# Tuning a minibinder against a DUF3108 protein

The binder covers a largely hydrophobic surface of a DUF3108 domain-containing protein from an unclassified Pseudorhodobacter, formed mostly by strands and their connecting loops. The third of its three helices supplies most of the contacts.

Target sequence: MLERAALLLVLAASPAAAEQSYTVFLGGHQLGTLRYDPGATTELRSTFDGTPLGVFDGGYAGRSRQTGGQAARYEGKSSAKRKSRAVEIATDRAGQVVEVTITPERDRTALSNVAEVPKGVLNPVAGFGRLVSGSTCPEAFKLYDGRRVIAVSPGKSSIDGTVTTCWMDYRVILGPGHLSPLYIKSIDIKMVFDSSKAKTGPQEFTLRSGVFEVAFRRD

Starting binder: DRERERERIARDIAREMRRKFREYRRRGDRRNDELVDLFERLLEKDPEKGVRRYIKYIFEIYQYFFDDV

All structures and outcomes here are computational predictions, not measurements. Each round mutates the best design so far, called the parent. Mutated residues belong to the binder, and the partners they contact belong to the target.

## Round 1: arginine 6 to valine, phenylalanine 65 to leucine

Arg6, in the first helix, touches Leu53. Phe65, in the third, fills a pocket including Phe128, Leu131, Tyr170, Ile187 and Leu207. The double mutant is predicted to stick less well than the parent. Val6 keeps Leu53, whereas Leu65 shifts toward Phe216 and leaves much of the pocket. That is the likelier cause, though neither mutation is isolated.

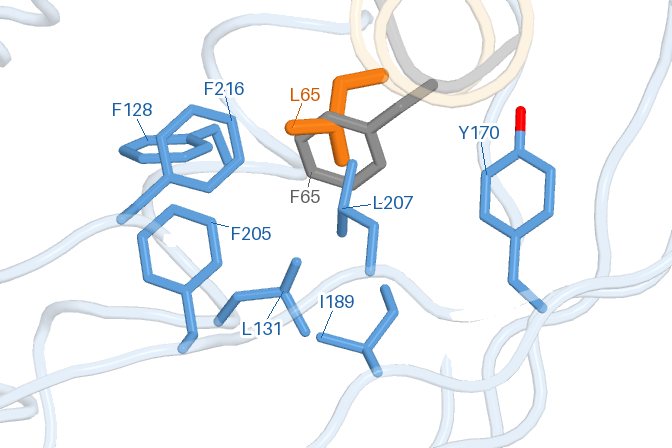
Phenylalanine 65 to leucine near target Phe128, Tyr170 and Leu207, with the old side chain gray, the new one orange and target residues blue. Here and below, any dashes link polar atoms that lie close in one sampled model; the description keeps to bonds found in a majority of the models.

## Round 2: arginine 52 to lysine

Arg52, in the third helix, touches Leu53 and Val55 and hydrogen-bonds to the Leu53 backbone. In the model, this mutant looks like a step backward. Lysine keeps both neighbors but loses the bond, apparently with no new packing to compensate.

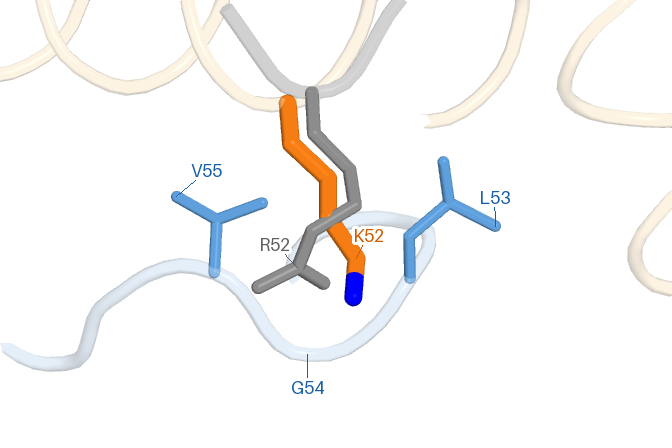
Arginine 52 to lysine beside target Leu53 and Val55.

## Round 3: valine 69 to leucine

The C-terminal Val69 only grazes Lys83 and Arg85. With leucine, predicted affinity rises. The longer side chain lies against Ser78 to Ala80 and Lys83 to Arg85, and its backbone hydrogen-bonds to Lys83, probably anchoring the tail. This design becomes the parent.

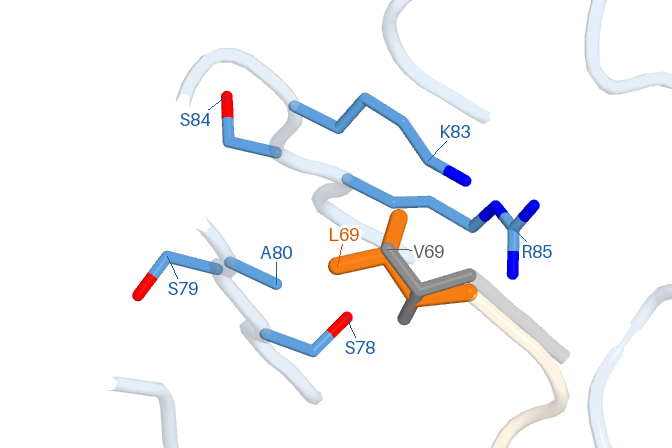
Valine 69 to leucine among target Ser78, Ala80, Lys83 and Arg85.

## Round 4: leucine 35 to valine

Leu35, in the second helix, rests against Phe212. The variant's computed binding is judged equivalent to the parent's. Valine touches both Phe212 and Leu182, so a smaller hydrophobe seems sufficient. The parent stays.

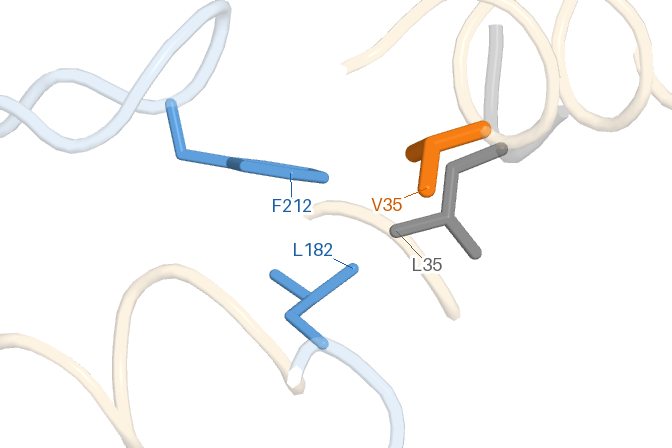
Leucine 35 to valine beside target Leu182 and Phe212.

## Round 5: phenylalanine 59 to lysine

Phe59, in the third helix, contacts Phe48, Phe56, Gly58 and Ala80. Predicted binding goes down. Lysine retains only Phe56, and its charge probably suits this nonpolar patch poorly.

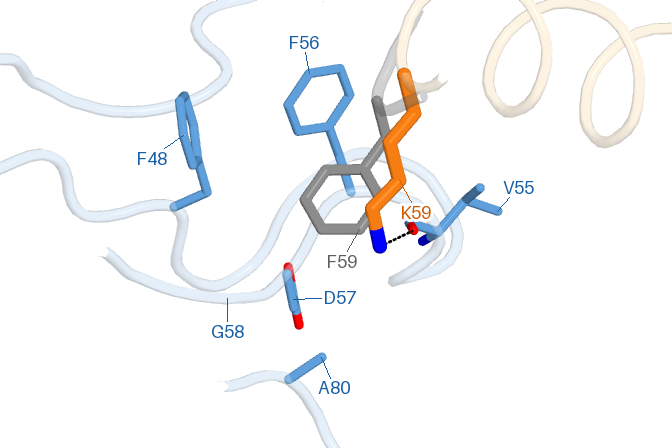
Phenylalanine 59 to lysine near target Phe48, Phe56 and Ala80.

## Round 6: phenylalanine 66 to tyrosine

Phe66 ends the third helix against Leu34, Ser46 and Tyr60. The change seems to hurt modelled binding severely. Tyrosine trades Ser46 for Leu44, too small a shift to explain so large a loss. One possibility is that its hydroxyl is buried without a hydrogen-bond partner.

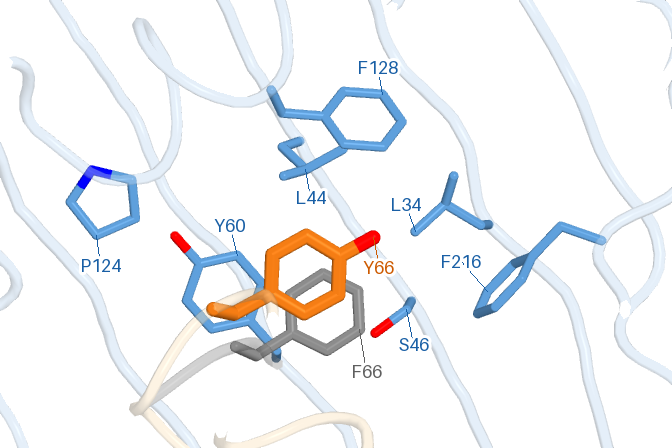
Phenylalanine 66 to tyrosine among target Leu34, Leu44, Ser46 and Tyr60.

## Round 7: glutamate 48 to leucine, glutamate 60 to aspartate

Both lie in the third helix, Glu48 brushing Leu53 and Glu60 skimming Leu179 to Pro181. The mutant is expected to stick about as well as the parent. Leu48 settles against Leu53, while Asp60 remains marginal. Both positions appear peripheral, and neither mutation is kept.

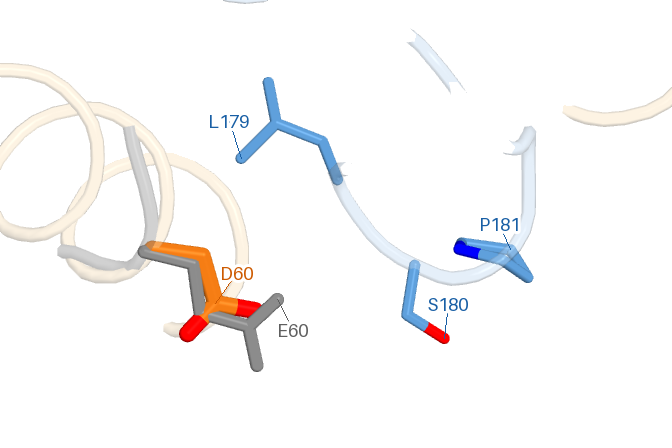
Glutamate 60 to aspartate near target Leu179, Ser180 and Pro181.

## Round 8: arginine 52 to tyrosine, lysine 56 to methionine

Arg52 holds the loop at Leu53 and Val55, and Lys56, a helical turn later, touches Phe56. In prediction, the pair looks like a wash. Met56 keeps its partner, while Tyr52 gives up the hydrogen bond and moves onto Gly54 and Phe56. New packing may offset the lost bond. The parent is unchanged.

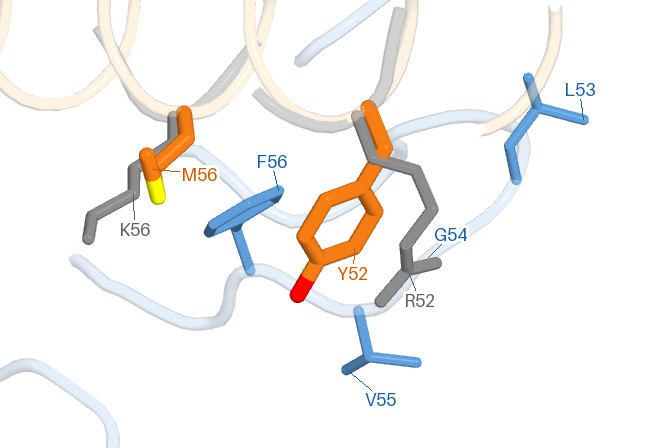
Arginine 52 to tyrosine and lysine 56 to methionine along target Leu53 to Phe56.

## Round 9: phenylalanine 65 to alanine

Phe65 occupies the pocket around Phe128 and Ile187, and its backbone hydrogen-bonds to Tyr170. With alanine, computed affinity falls. The backbone bond survives but the side-chain packing disappears, suggesting that the pocket needs filling, as round 1 also implies.

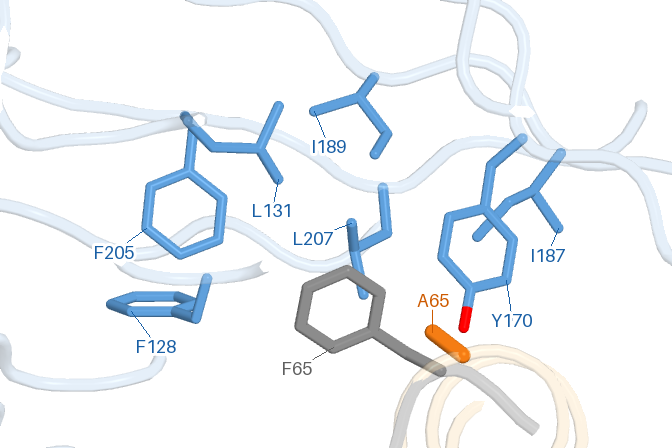
Phenylalanine 65 to alanine among target Phe128, Leu131, Tyr170 and Ile187.

## Round 10: arginine 52 to phenylalanine

Arg52 still touches Val55 and bonds to the Leu53 backbone. This variant's predicted binding is judged level with the parent's. Phenylalanine lies against Val55 and Phe56. Since lysine does not reach Phe56, aromatic packing there plausibly substitutes for the hydrogen bond. Arginine stays.

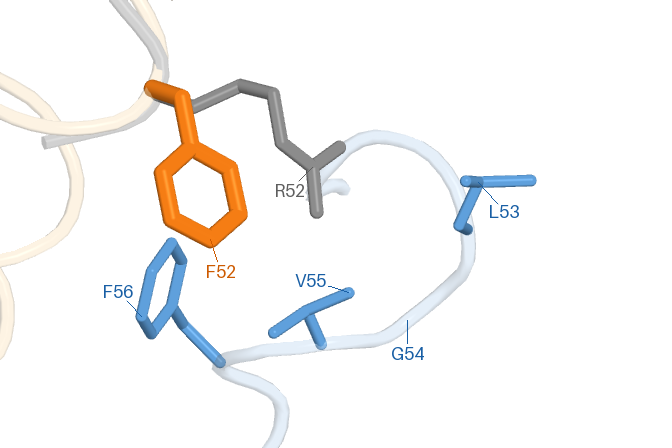
Arginine 52 to phenylalanine beside target Leu53, Val55 and Phe56.

## Round 11: phenylalanine 59 to leucine

Phe59 spans Phe48, Phe56, Gly58 and Ala80. Modelled binding stays put. Leucine keeps both aromatic partners, whereas lysine loses Phe48, so hydrophobic contact probably matters more here than a ring. The parent is retained.

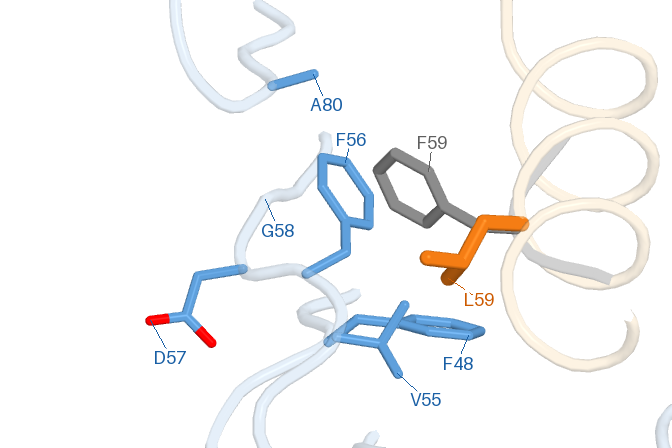
Phenylalanine 59 to leucine near target Phe48 and Phe56.

## Round 12: asparagine 32 to isoleucine, tyrosine 62 to leucine

The loop residue Asn32 hydrogen-bonds to the Val211 backbone. Tyr62, in the third helix, bonds to Ser46 and Thr47 and touches Phe48 and Phe216. Together, the changes seem to do little to predicted binding. Those bonds vanish, but Ile32 meets Gly210 and Val211, and Leu62 meets Phe48, Val214 and Phe216, perhaps compensating. Neither is carried forward.

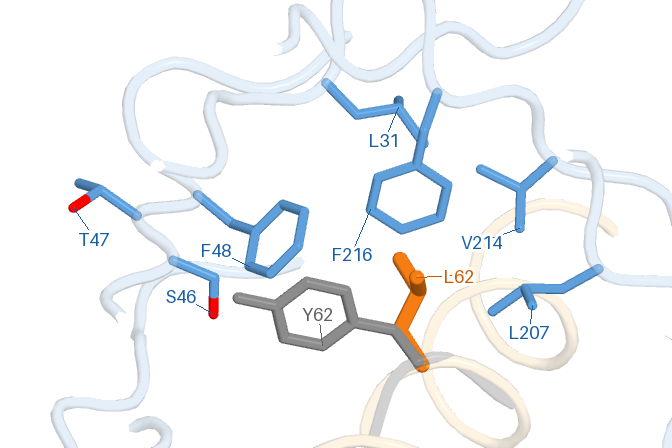
Tyrosine 62 to leucine among target Ser46, Phe48, Val214 and Phe216.

## Round 13: glutamate 16 to tyrosine, isoleucine 58 to threonine

Glu16, in the first helix, touches Gly27. Ile58, in the third, contacts Phe48 and Phe212 to Val214. The double mutant is predicted to stick better than the parent. Tyr16 covers Leu26 as well as Gly27, and the smaller Thr58 touches Leu26 and Val214. Better coverage of Leu26 may explain the gain, but the credit cannot be divided. Both mutations enter the parent.

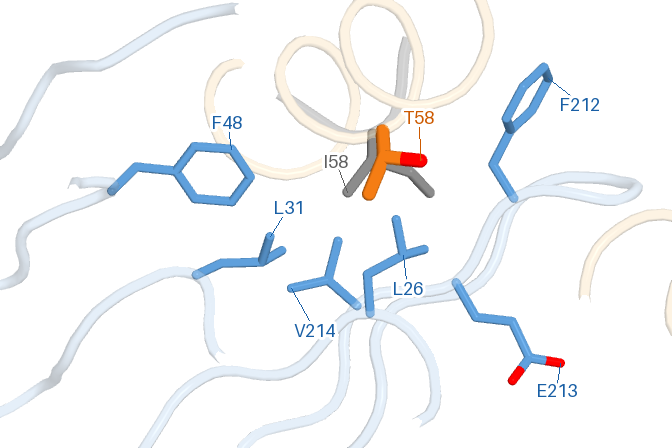
Isoleucine 58 to threonine near target Leu26, Phe48, Phe212 and Val214.

## Round 14: valine 36 to aspartate, leucine 69 to phenylalanine

Val36, in the second helix, lies just within reach of Val211, while Leu69 sits between Ser78 and Arg85. The modelled mutant looks like a setback. Phe69 preserves leucine's contacts, and Asp36 presses against Val211. A charge beside that hydrophobe could be costly, as could the bulkier ring, but the contacts do not settle it.

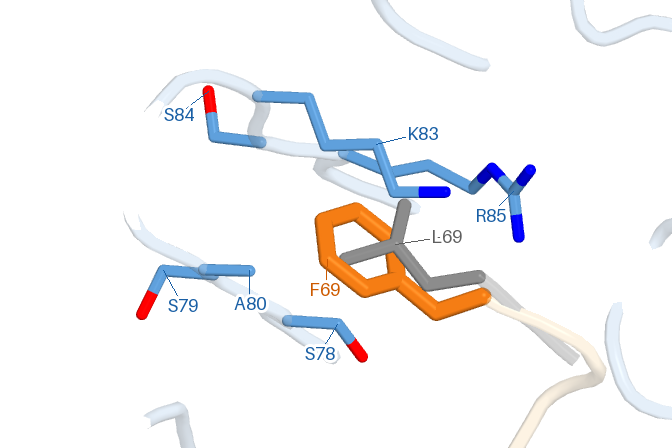
Leucine 69 to phenylalanine among target Ser78, Ala80, Lys83 and Arg85.

## Round 15: isoleucine 61 to phenylalanine

Ile61, in the third helix, touches Ile184, Leu207, Ser209 and Phe212. With phenylalanine, expected affinity rises. The ring keeps those partners and also reaches Ile187, Arg208, Glu213 and Val214, probably filling space that isoleucine leaves open. This design becomes the parent.

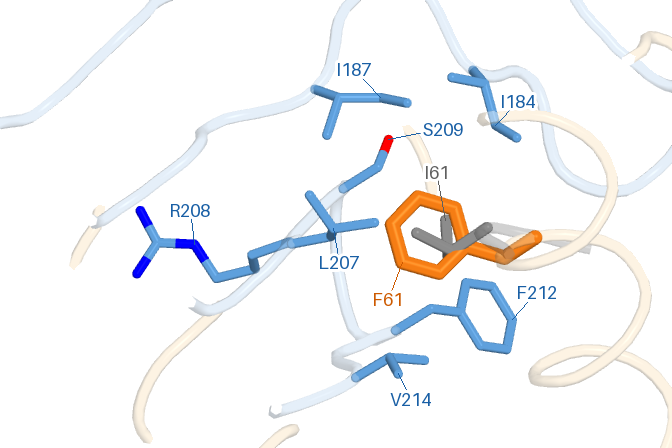
Isoleucine 61 to phenylalanine among target Ile184, Ile187, Leu207 and Phe212.

## Round 16: leucine 35 to serine

Leu35 now contacts both Leu182 and Phe212. The variant's computed binding is judged worse. Serine loses Phe212, and the binder's nearby Asn32 loses its hydrogen bonds to the target. Given that valine is tolerated, this position seems to need a hydrophobe that reaches Phe212.

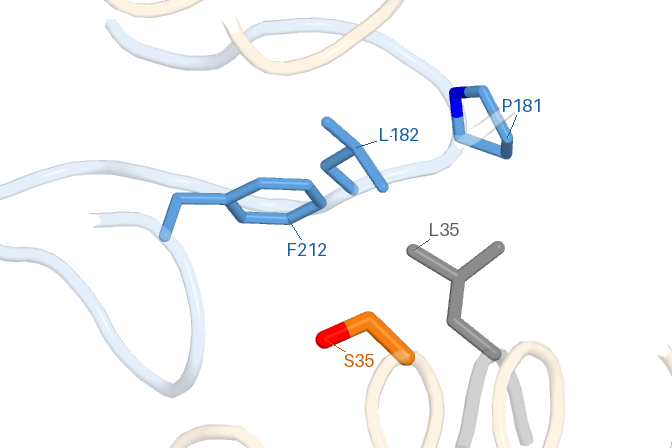
Leucine 35 to serine beside target Leu182 and Phe212.

## Round 17: tyrosine 64 to glutamine

Tyr64, in the third helix, touches Arg148, Leu179, Ile184 and Ile187, and hydrogen-bonds to Arg148 and the Gly177 backbone. Predicted binding holds roughly steady. Glutamine touches His178 and keeps only the bond from its own backbone to Arg148. The contacts do not explain why losing so much costs so little. Tyrosine stays.

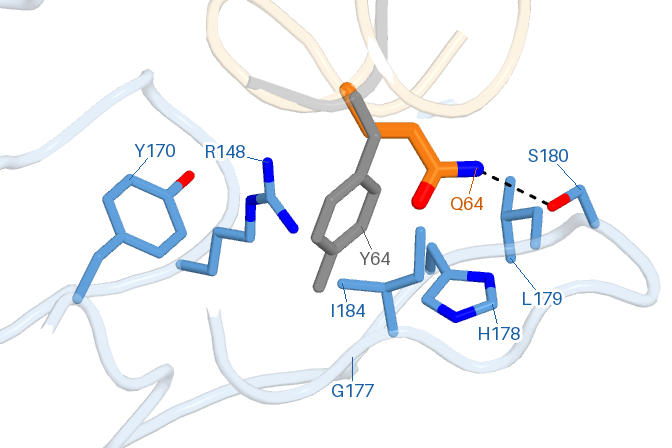
Tyrosine 64 to glutamine near target Arg148, His178, Leu179 and Ile184.

## The final design

The best design is that of round 15, carrying Tyr16, Thr58, Phe61 and Leu69. It is predicted to bind far better than the starting design, with a confidently modelled interface.

Final binder: DRERERERIARDIARYMRRKFREYRRRGDRRNDELVDLFERLLEKDPEKGVRRYIKYTFEFYQYFFDDL

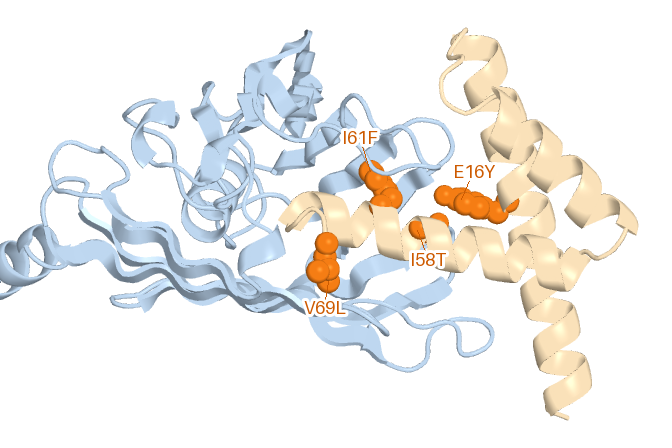
The final complex, with the target pale blue, the binder pale orange and the side chains that differ from the start as orange spheres.

## What this target wants

The predictions favor a hydrophobic third helix with phenylalanines at binder positions 61, 65 and 66, facing the target's Ile184 and Phe212, Phe128 and Ile187, and Leu34 and Tyr60, respectively. Position 59 accepts phenylalanine or leucine against the target's Phe48 and Phe56, and position 35 accepts leucine or valine against its Phe212. Leucine is favored at the C-terminus, and the binder's Tyr16 and Thr58 are favored as a pair around the target's Leu26.

Binder position 52 tolerates either a hydrogen-bonding arginine or an aromatic ring, and position 64 tolerates glutamine. The predictions argue against lysine at 52 or 59, serine at 35, a small side chain at 65, aspartate at 36 combined with phenylalanine at 69, and above all tyrosine at 66.